Design review of a minibinder against a Paraburkholderia Cof subfamily hydrolase

The target was a Cof subfamily protein from Paraburkholderia, a member of the haloacid dehalogenase (HAD) superfamily of hydrolases. The sequence used may represent a single domain of it.

Target sequence: METRSCAGRTSRLPWRAVVIDLDGTLLDNQGRLSNYSAQVLEHLHRREMKIIFATGRLDVDARRSLTKLGFTPTVVSCNGTLIKTGPSSPPALERTLAPASSVKILHFIQSVQLHVTLFSRAGWHALTPNPFFADYIAGSGLTCRYHTESELRSIKAFKILLQGDVIAADNAYTALRHRFGKVVALSRSSAQTIDIVSPNHNKMTAVRWFLARQQIALSQTIAFGDAMNDLELLSSVGHGVVMANAMPELKRHLPRHPQAPPNHQHGVARYLDQLLAL

The site spanned several helices, a strand and the neighbouring loops. It was rich in basic side chains, including the target's Arg95, Lys104, Arg179, Lys182, Arg208 and Arg213, with nonpolar surface from residues such as Ala100, Phe180, Val183, Trp209 and Ala212. The starting binder was an acidic, 94-residue miniprotein that met this surface with two helices.

Starting binder sequence: ESFEEDAEEFVEDAKEDLLELIKFARKNPDNEDLRELVKEQLKEFKKRLELWLDFIDEDDDDSSSDDDNPSDPNDDEYEDIYEDLKEEVEEVLQ

Backbone model:
Amino acid sequence: METRSCAGRTSRLPWRAVVIDLDGTLLDNQGRLSNYSAQVLEHLHRREMKIIFATGRLDVDARRSLTKLGFTPTVVSCNGTLIKTGPSSPPALERTLAPASSVKILHFIQSVQLHVTLFSRAGWHALTPNPFFADYIAGSGLTCRYHTESELRSIKAFKILLQGDVIAADNAYTALRHRFGKVVALSRSSAQTIDIVSPNHNKMTAVRWFLARQQIALSQTIAFGDAMNDLELLSSVGHGVVMANAMPELKRHLPRHPQAPPNHQHGVARYLDQLLAL
Amino acid sequence: ESFEEDAEEFVEDAKEDLLELIKFARKNPDNEDLRELVKEQLKEFKKRLELWLDFIDEDDDDSSSDDDNPSDPNDDEYEDIYEDLKEEVEEVLQ
């Protein structure tokens, strides 16, 4: 047996967890997980590395892209407001938007020219079909339910997603931050979007909460991401890795972080294979 | 009121999270990362509580708390919760 690698030195694997974003990071440009990437992650899982996926997607939506994995993944979904260790498990963490905040926000956004989609455990909810999201919904095989405004107010949502014209989104973002910034977390995954979740919750806070329960420190964690909603996570872990295809703004904030090959070249798996001498 | 209920929900959730982390830190006294995390979460709790109270005052537009009131009853209750959590954290740290 030749596995006494760590006995006399620190040249081994100080890493106990890996946290991986999905879109633009692990998944290719068609939202697929390659066989190679799945094999690398399965190997790490067999070596008892904790593998966590951190995404803005709904839990069920994230899991449909992960079906190739030979293990049941832990998913941090809806921008860090929901953690599930399996598709049928009760949530390990669940934080919906506060009811008064939701009602006030839904009323406030009646005056902006943006489409609204609520993310709940039951799926997506909206008033009317959203042209900025319709292709994604159609490609997902999942449904969006349509409601009256009164009905939307009663939905316990993890996230409110606003989408529309860039100028309308910029104006709405400034107004929302001024009016509600103390009681919600606001972020943007693109120039056309605003994500609204419970305060104190993002991918990093959810991952830290979960890993602390596993007695794993962020300093023992590798993370990969490509967008500004990954900034907190990548800057907080012991080894944060920025994808080569990452948004320029993220690269400017993290100029000294290592880079992985682009997502369409399976960069997460390639980086891990090389880093960990798999 | 609805916003007061939201603040209570925040306090309950954040208190639960911190107490659970304190429990883990007590079971693992040599784990410096857990000790630092409890300190950071206590600081975060206080910061977020102050932001919530500030938001409720601003949104209300109702200056029901007079300038002569040395302490708002809700402020006293939340300060007691914070001080209890602070004591729990201090016990974990030493």

All structures and changes in binding described here were computed, and none was confirmed by measurement. Each design carried one substitution in the binder and was compared with the reference, meaning the best design up to that point. The starting binder was the first reference.

The first design changed Glu40 to Lys, and predicted binding was weaker. In the reference, Glu40 on the binder's second helix formed a salt bridge with the target's Arg208. The variant could not be placed on the target with confidence, so its contacts were unknown. Reversing the charge probably turned an attraction to the arginine into a repulsion.

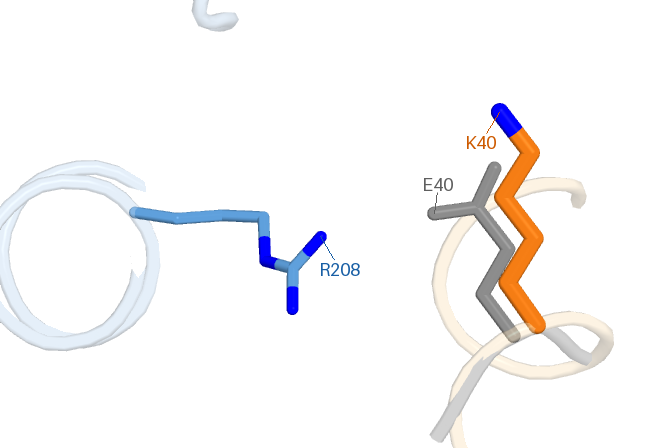
Glu40 to Lys near the target's Arg208, with the variant laid onto the earlier design's pose, the old side chain in gray, the new one in orange and the target in blue. These views use one predicted model apiece and draw its polar contacts as dashes; the text goes by what most predictions agree on, which may be fewer bonds.

Substituting Asp6 to Val, in the first helix, was predicted to be deleterious. The aspartate had rested against the target's Ala98 and Ala100 and hydrogen bonded to the backbone of Ala100 and Ser101. No reliable complex emerged with valine. A carboxylate is well suited to accepting hydrogen bonds from backbone amides near the start of a helix, and valine, though similar in size, has no polar group for that role.

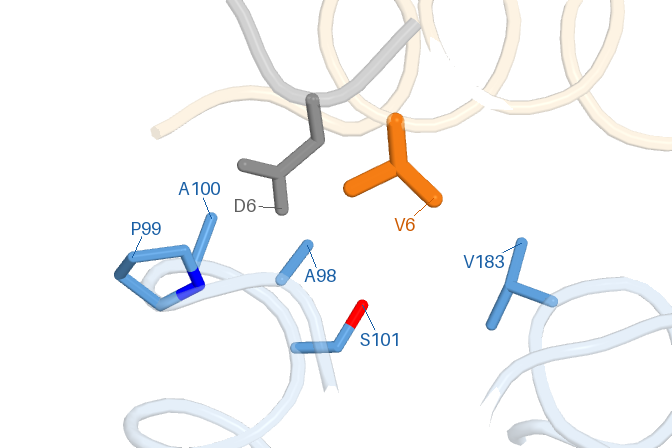
Asp6 to Val, shown with the target's Ala98, Pro99, Ala100, Ser101 and Val183.

With Asp54 to Leu, predicted affinity was lower. This second-helix aspartate had only grazed the target's Lys182, yet the variant's binding mode was uncertain. So slight a contact did not account for the result, although a negative charge near the lysine may have helped without forming a salt bridge.

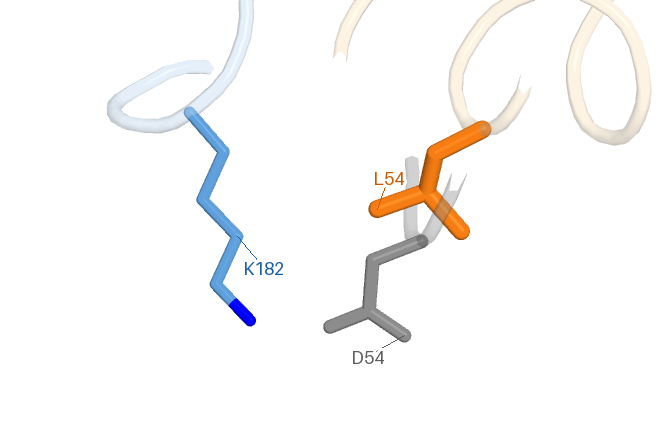
Asp54 to Leu beside the target's Lys182.

Phe55 to Met was predicted to be neutral. On the second helix, the phenylalanine had packed against the target's Phe180, Lys182 and Val183. Methionine kept the contacts with Lys182 and Val183 but not with Phe180, and the binder's Asp59 lost its salt bridge to the target's Arg179. A flexible hydrophobic side chain apparently served about as well as the ring. With no advantage to the substitution, Phe55 was retained.

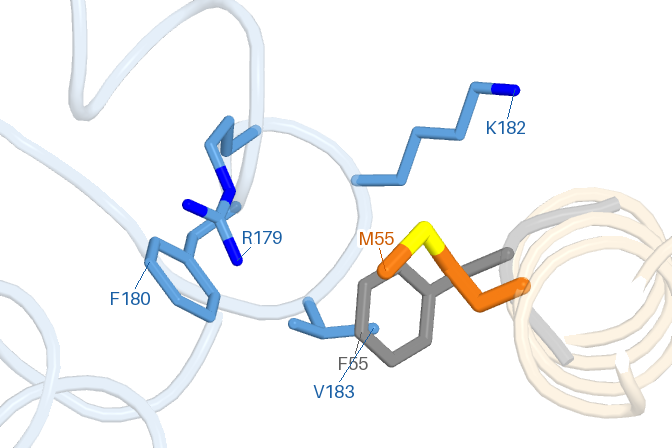
Phe55 to Met, shown with the target's Arg179, Phe180, Lys182 and Val183.

The next design changed Asp54 to Gln, which weakened predicted binding. As with leucine, there was no dependable model to compare with the aspartate's light touch on the target's Lys182. Glutamine is polar, so added hydrophobicity could not explain both results. Both substitutions removed the negative charge and lengthened the side chain, and charge seemed the likelier cause on so basic a surface.

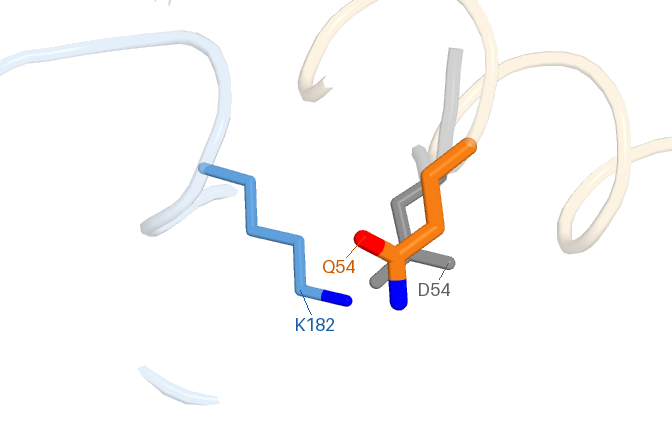
Asp54 to Gln beside the target's Lys182.

The modelled interface deteriorated with Glu20 to Gly. From the first helix, the glutamate had formed a salt bridge with the target's Arg213, while the glycine variant had no well-defined position on the target. Glycine removes the charge and also tends to destabilize helices, and either effect could have contributed.

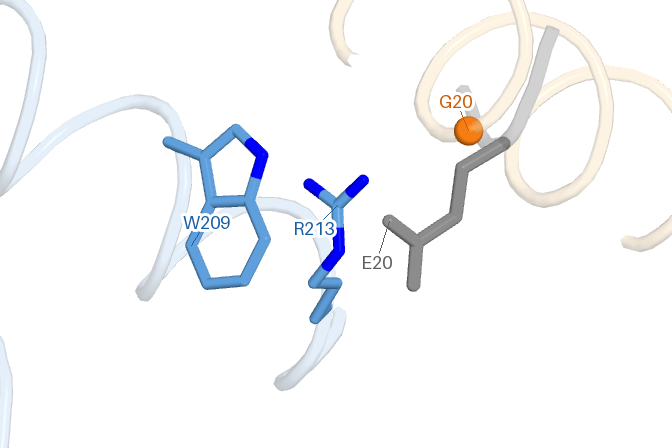
Glu20 to Gly, shown with the target's Trp209 and Arg213.

For Asp59 to Glu, predicted affinity was much higher. The aspartate, on the second helix, had formed salt bridges with the target's Lys104 and Arg179. Glutamate kept only the one to Arg179, and elsewhere the binder's Asp33 gained a hydrogen bond to the target's Ser219. These contacts did not readily explain so large a gain. Glutamate's extra methylene may have allowed a more relaxed approach to the arginine, and it generally suits a helix better than aspartate. This design became the reference, and Glu59 was carried forward.

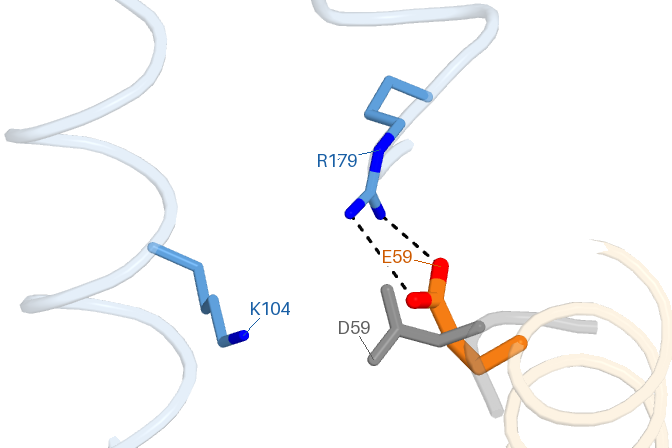
Asp59 to Glu, shown with the target's Lys104 and Arg179.

On that background, Leu51 to Val was predicted to be deleterious. Both side chains packed against the target's Lys182 from the second helix, but the surrounding contacts shifted. The binder's Asp54 no longer packed against Lys182, Phe55 lost the target's Phe180, and Asp33 lost its hydrogen bond to Ser219. New contacts from the binder's Asn28 to the target's Gln215, and from Arg48 to the target's Pro199, did not appear to compensate. The shorter, beta-branched valine may have fitted this patch less well than leucine.

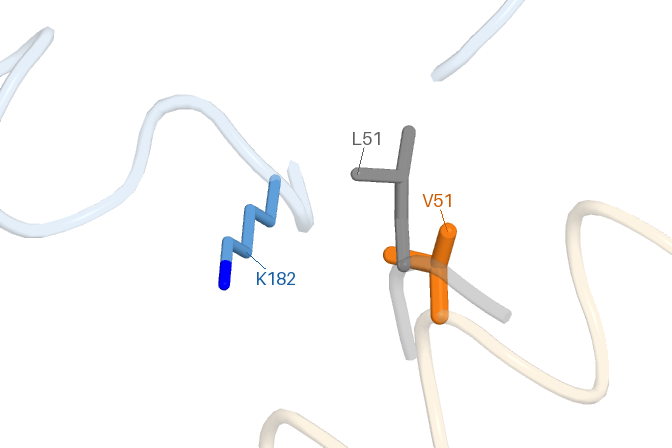
Leu51 to Val beside the target's Lys182.

Predicted binding was weaker when the substitution was Glu44 to Asn. In the current reference, this second-helix glutamate both packed against and hydrogen bonded to the target's Asn200, whereas asparagine made only marginal contact. The binder's Arg48 gained a hydrogen bond to the backbone of the target's Lys182, and the bond between Asp33 and Ser219 disappeared. Asparagine can form hydrogen bonds, but was probably too short to do so here, and it also gave up a negative charge.

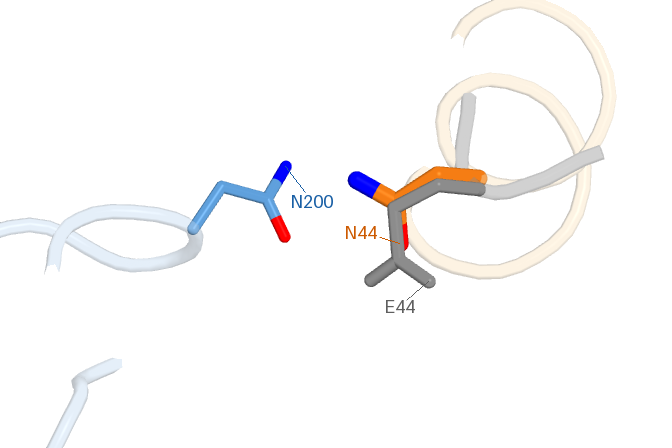
Glu44 to Asn beside the target's Asn200.

Leu51 to Tyr gave a much lower predicted affinity. The leucine had lain against the target's Lys182, and the tyrosine variant yielded no trustworthy arrangement of the two chains. The large ring may have been hard to accommodate. Taken with the valine result, this suggested that the position was sensitive to size and shape in both directions, with leucine the best fit of those tried.

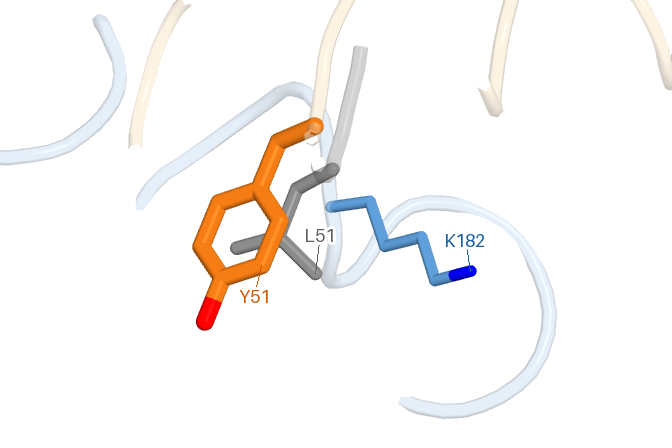
Leu51 to Tyr beside the target's Lys182.

With Leu37 to Tyr, the modelled interface improved greatly. On the second helix, leucine had packed only against the target's Arg208, whereas tyrosine also reached Trp209 and Ala212. The broad ring plausibly covered nonpolar surface that leucine had left unused. The neighbouring contacts changed too. The target's Arg213 exchanged the binder's Glu20 for Asp17 as its salt-bridge partner, and the target's Gln215 gained packing from Phe24 and a hydrogen bond from Asn28. The bond from the binder's Asp33 to Ser219 was lost, so it was evidently not required for a favorable prediction. This design became the reference, carrying both Tyr37 and Glu59.

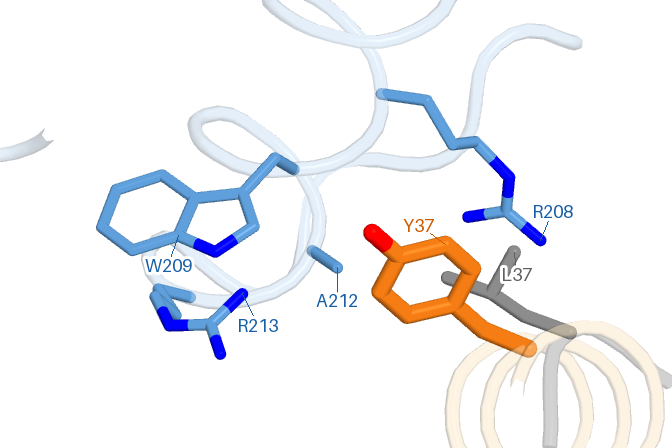
Leu37 to Tyr, shown with the target's Arg208, Trp209, Ala212 and Arg213.

Changing Glu1 to Ser left predicted affinity about the same. At the binder's N-terminus, glutamate had brushed the target's Ala100, and serine made similarly faint contact with Pro99 and Ala100. Neither seemed to contribute much from the edge of the interface, and the reference kept Glu1.

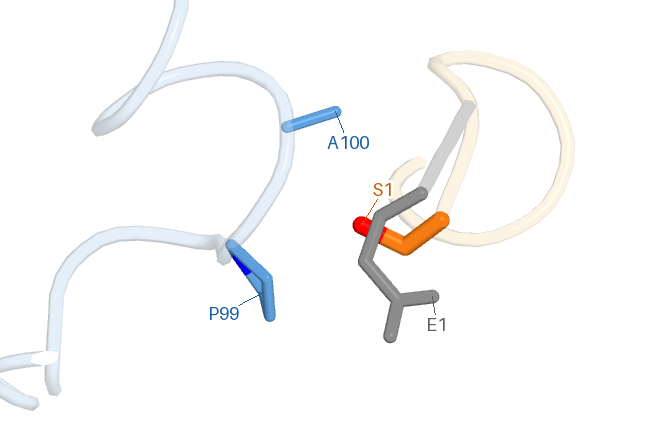
Glu1 to Ser, shown with the target's Pro99 and Ala100.

Glu20 to Arg was predicted to be strongly deleterious. In this reference Glu20 no longer had a persistent contact with the target, so no lost salt bridge could explain the result, and the variant's placement was unresolved. A positive charge near the target's Arg213 was probably repulsive. Together with the earlier glycine design, this pointed to a preference for an acidic residue here, even without direct pairing.

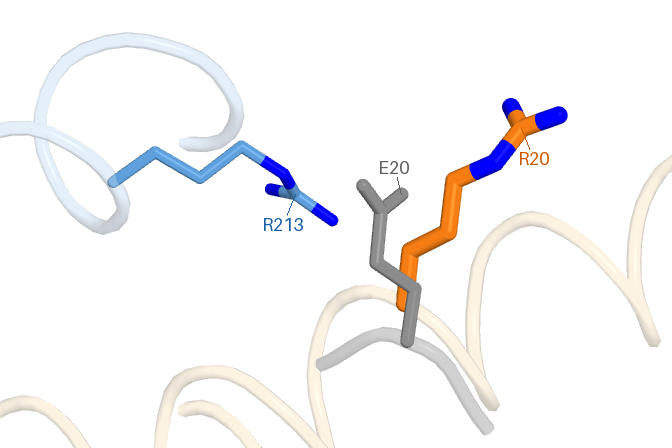
Glu20 to Arg near the target's Arg213.

After the substitution Asp17 to Ile, predicted binding was far weaker. In the reference, this first-helix aspartate formed a salt bridge with the target's Arg213 and both hydrogen bonded to and packed against Trp209. The variant gave no credible bound structure. Isoleucine might pack against a tryptophan, but it could supply neither the hydrogen bond nor the charge, which were the likely reasons aspartate suited the position.

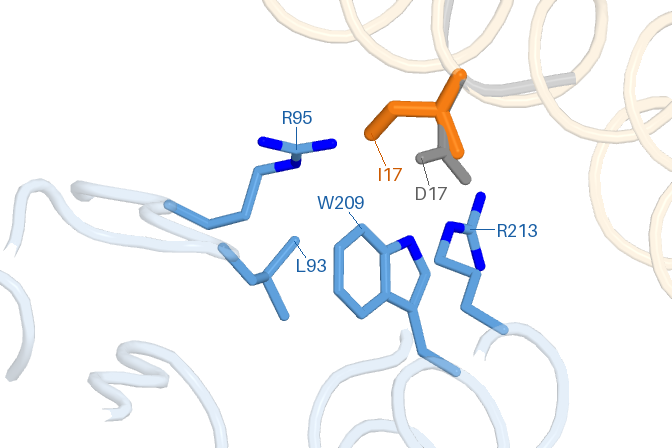
Asp17 to Ile, with the variant laid onto the earlier design's pose and shown with the target's Leu93, Arg95, Trp209 and Arg213.

The best design overall combined Asp59 to Glu with Leu37 to Tyr. Its predicted binding was much stronger than that of the starting binder, and its interface was modelled with confidence.

Final binder sequence: ESFEEDAEEFVEDAKEDLLELIKFARKNPDNEDLREYVKEQLKEFKKRLELWLDFIDEEDDDSSSDDDNPSDPNDDEYEDIYEDLKEEVEEVLQ

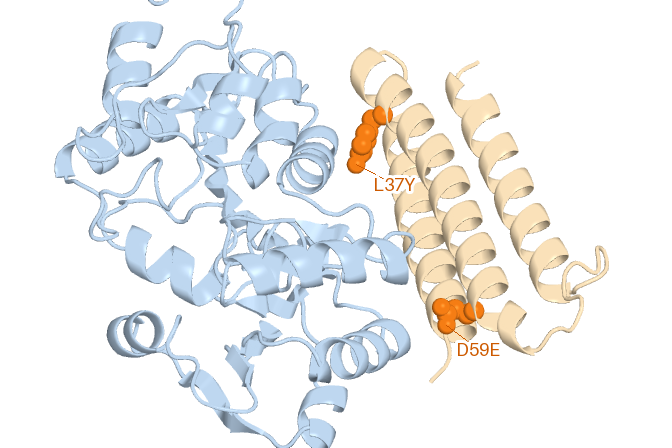
The whole final complex, with the target in pale blue, the binder in pale orange and the side chains that differ from the start, Tyr37 and Glu59, as orange spheres.

For this target, the predictions favored a binder with acidic side chains facing the basic surface. The binder's Asp17 paired with the target's Arg213 and Trp209, Glu40 with Arg208, and Glu59 with Arg179, where glutamate was much preferred to aspartate. The binder's Asp6 supplied hydrogen bonds to the target's backbone at Ala100 and Ser101, and Glu44 had the length to reach Asn200. Acidic residues were also favored at binder positions 20 and 54, despite their limited direct contact.

Among the packing positions, the predictions favored tyrosine at binder position 37, against the target's Arg208, Trp209 and Ala212, and leucine at 51, against Lys182. Position 55 accepted either phenylalanine or methionine against the target's Lys182 and Val183, and position 1 tolerated serine. The binder's Phe3, Phe24, Trp52 and Glu58 were among the other interface residues, but were never varied. The predictions argued against placing positive charge near the target's arginines, replacing the carboxylates along the interface with uncharged side chains, and making position 51 either smaller or bulkier.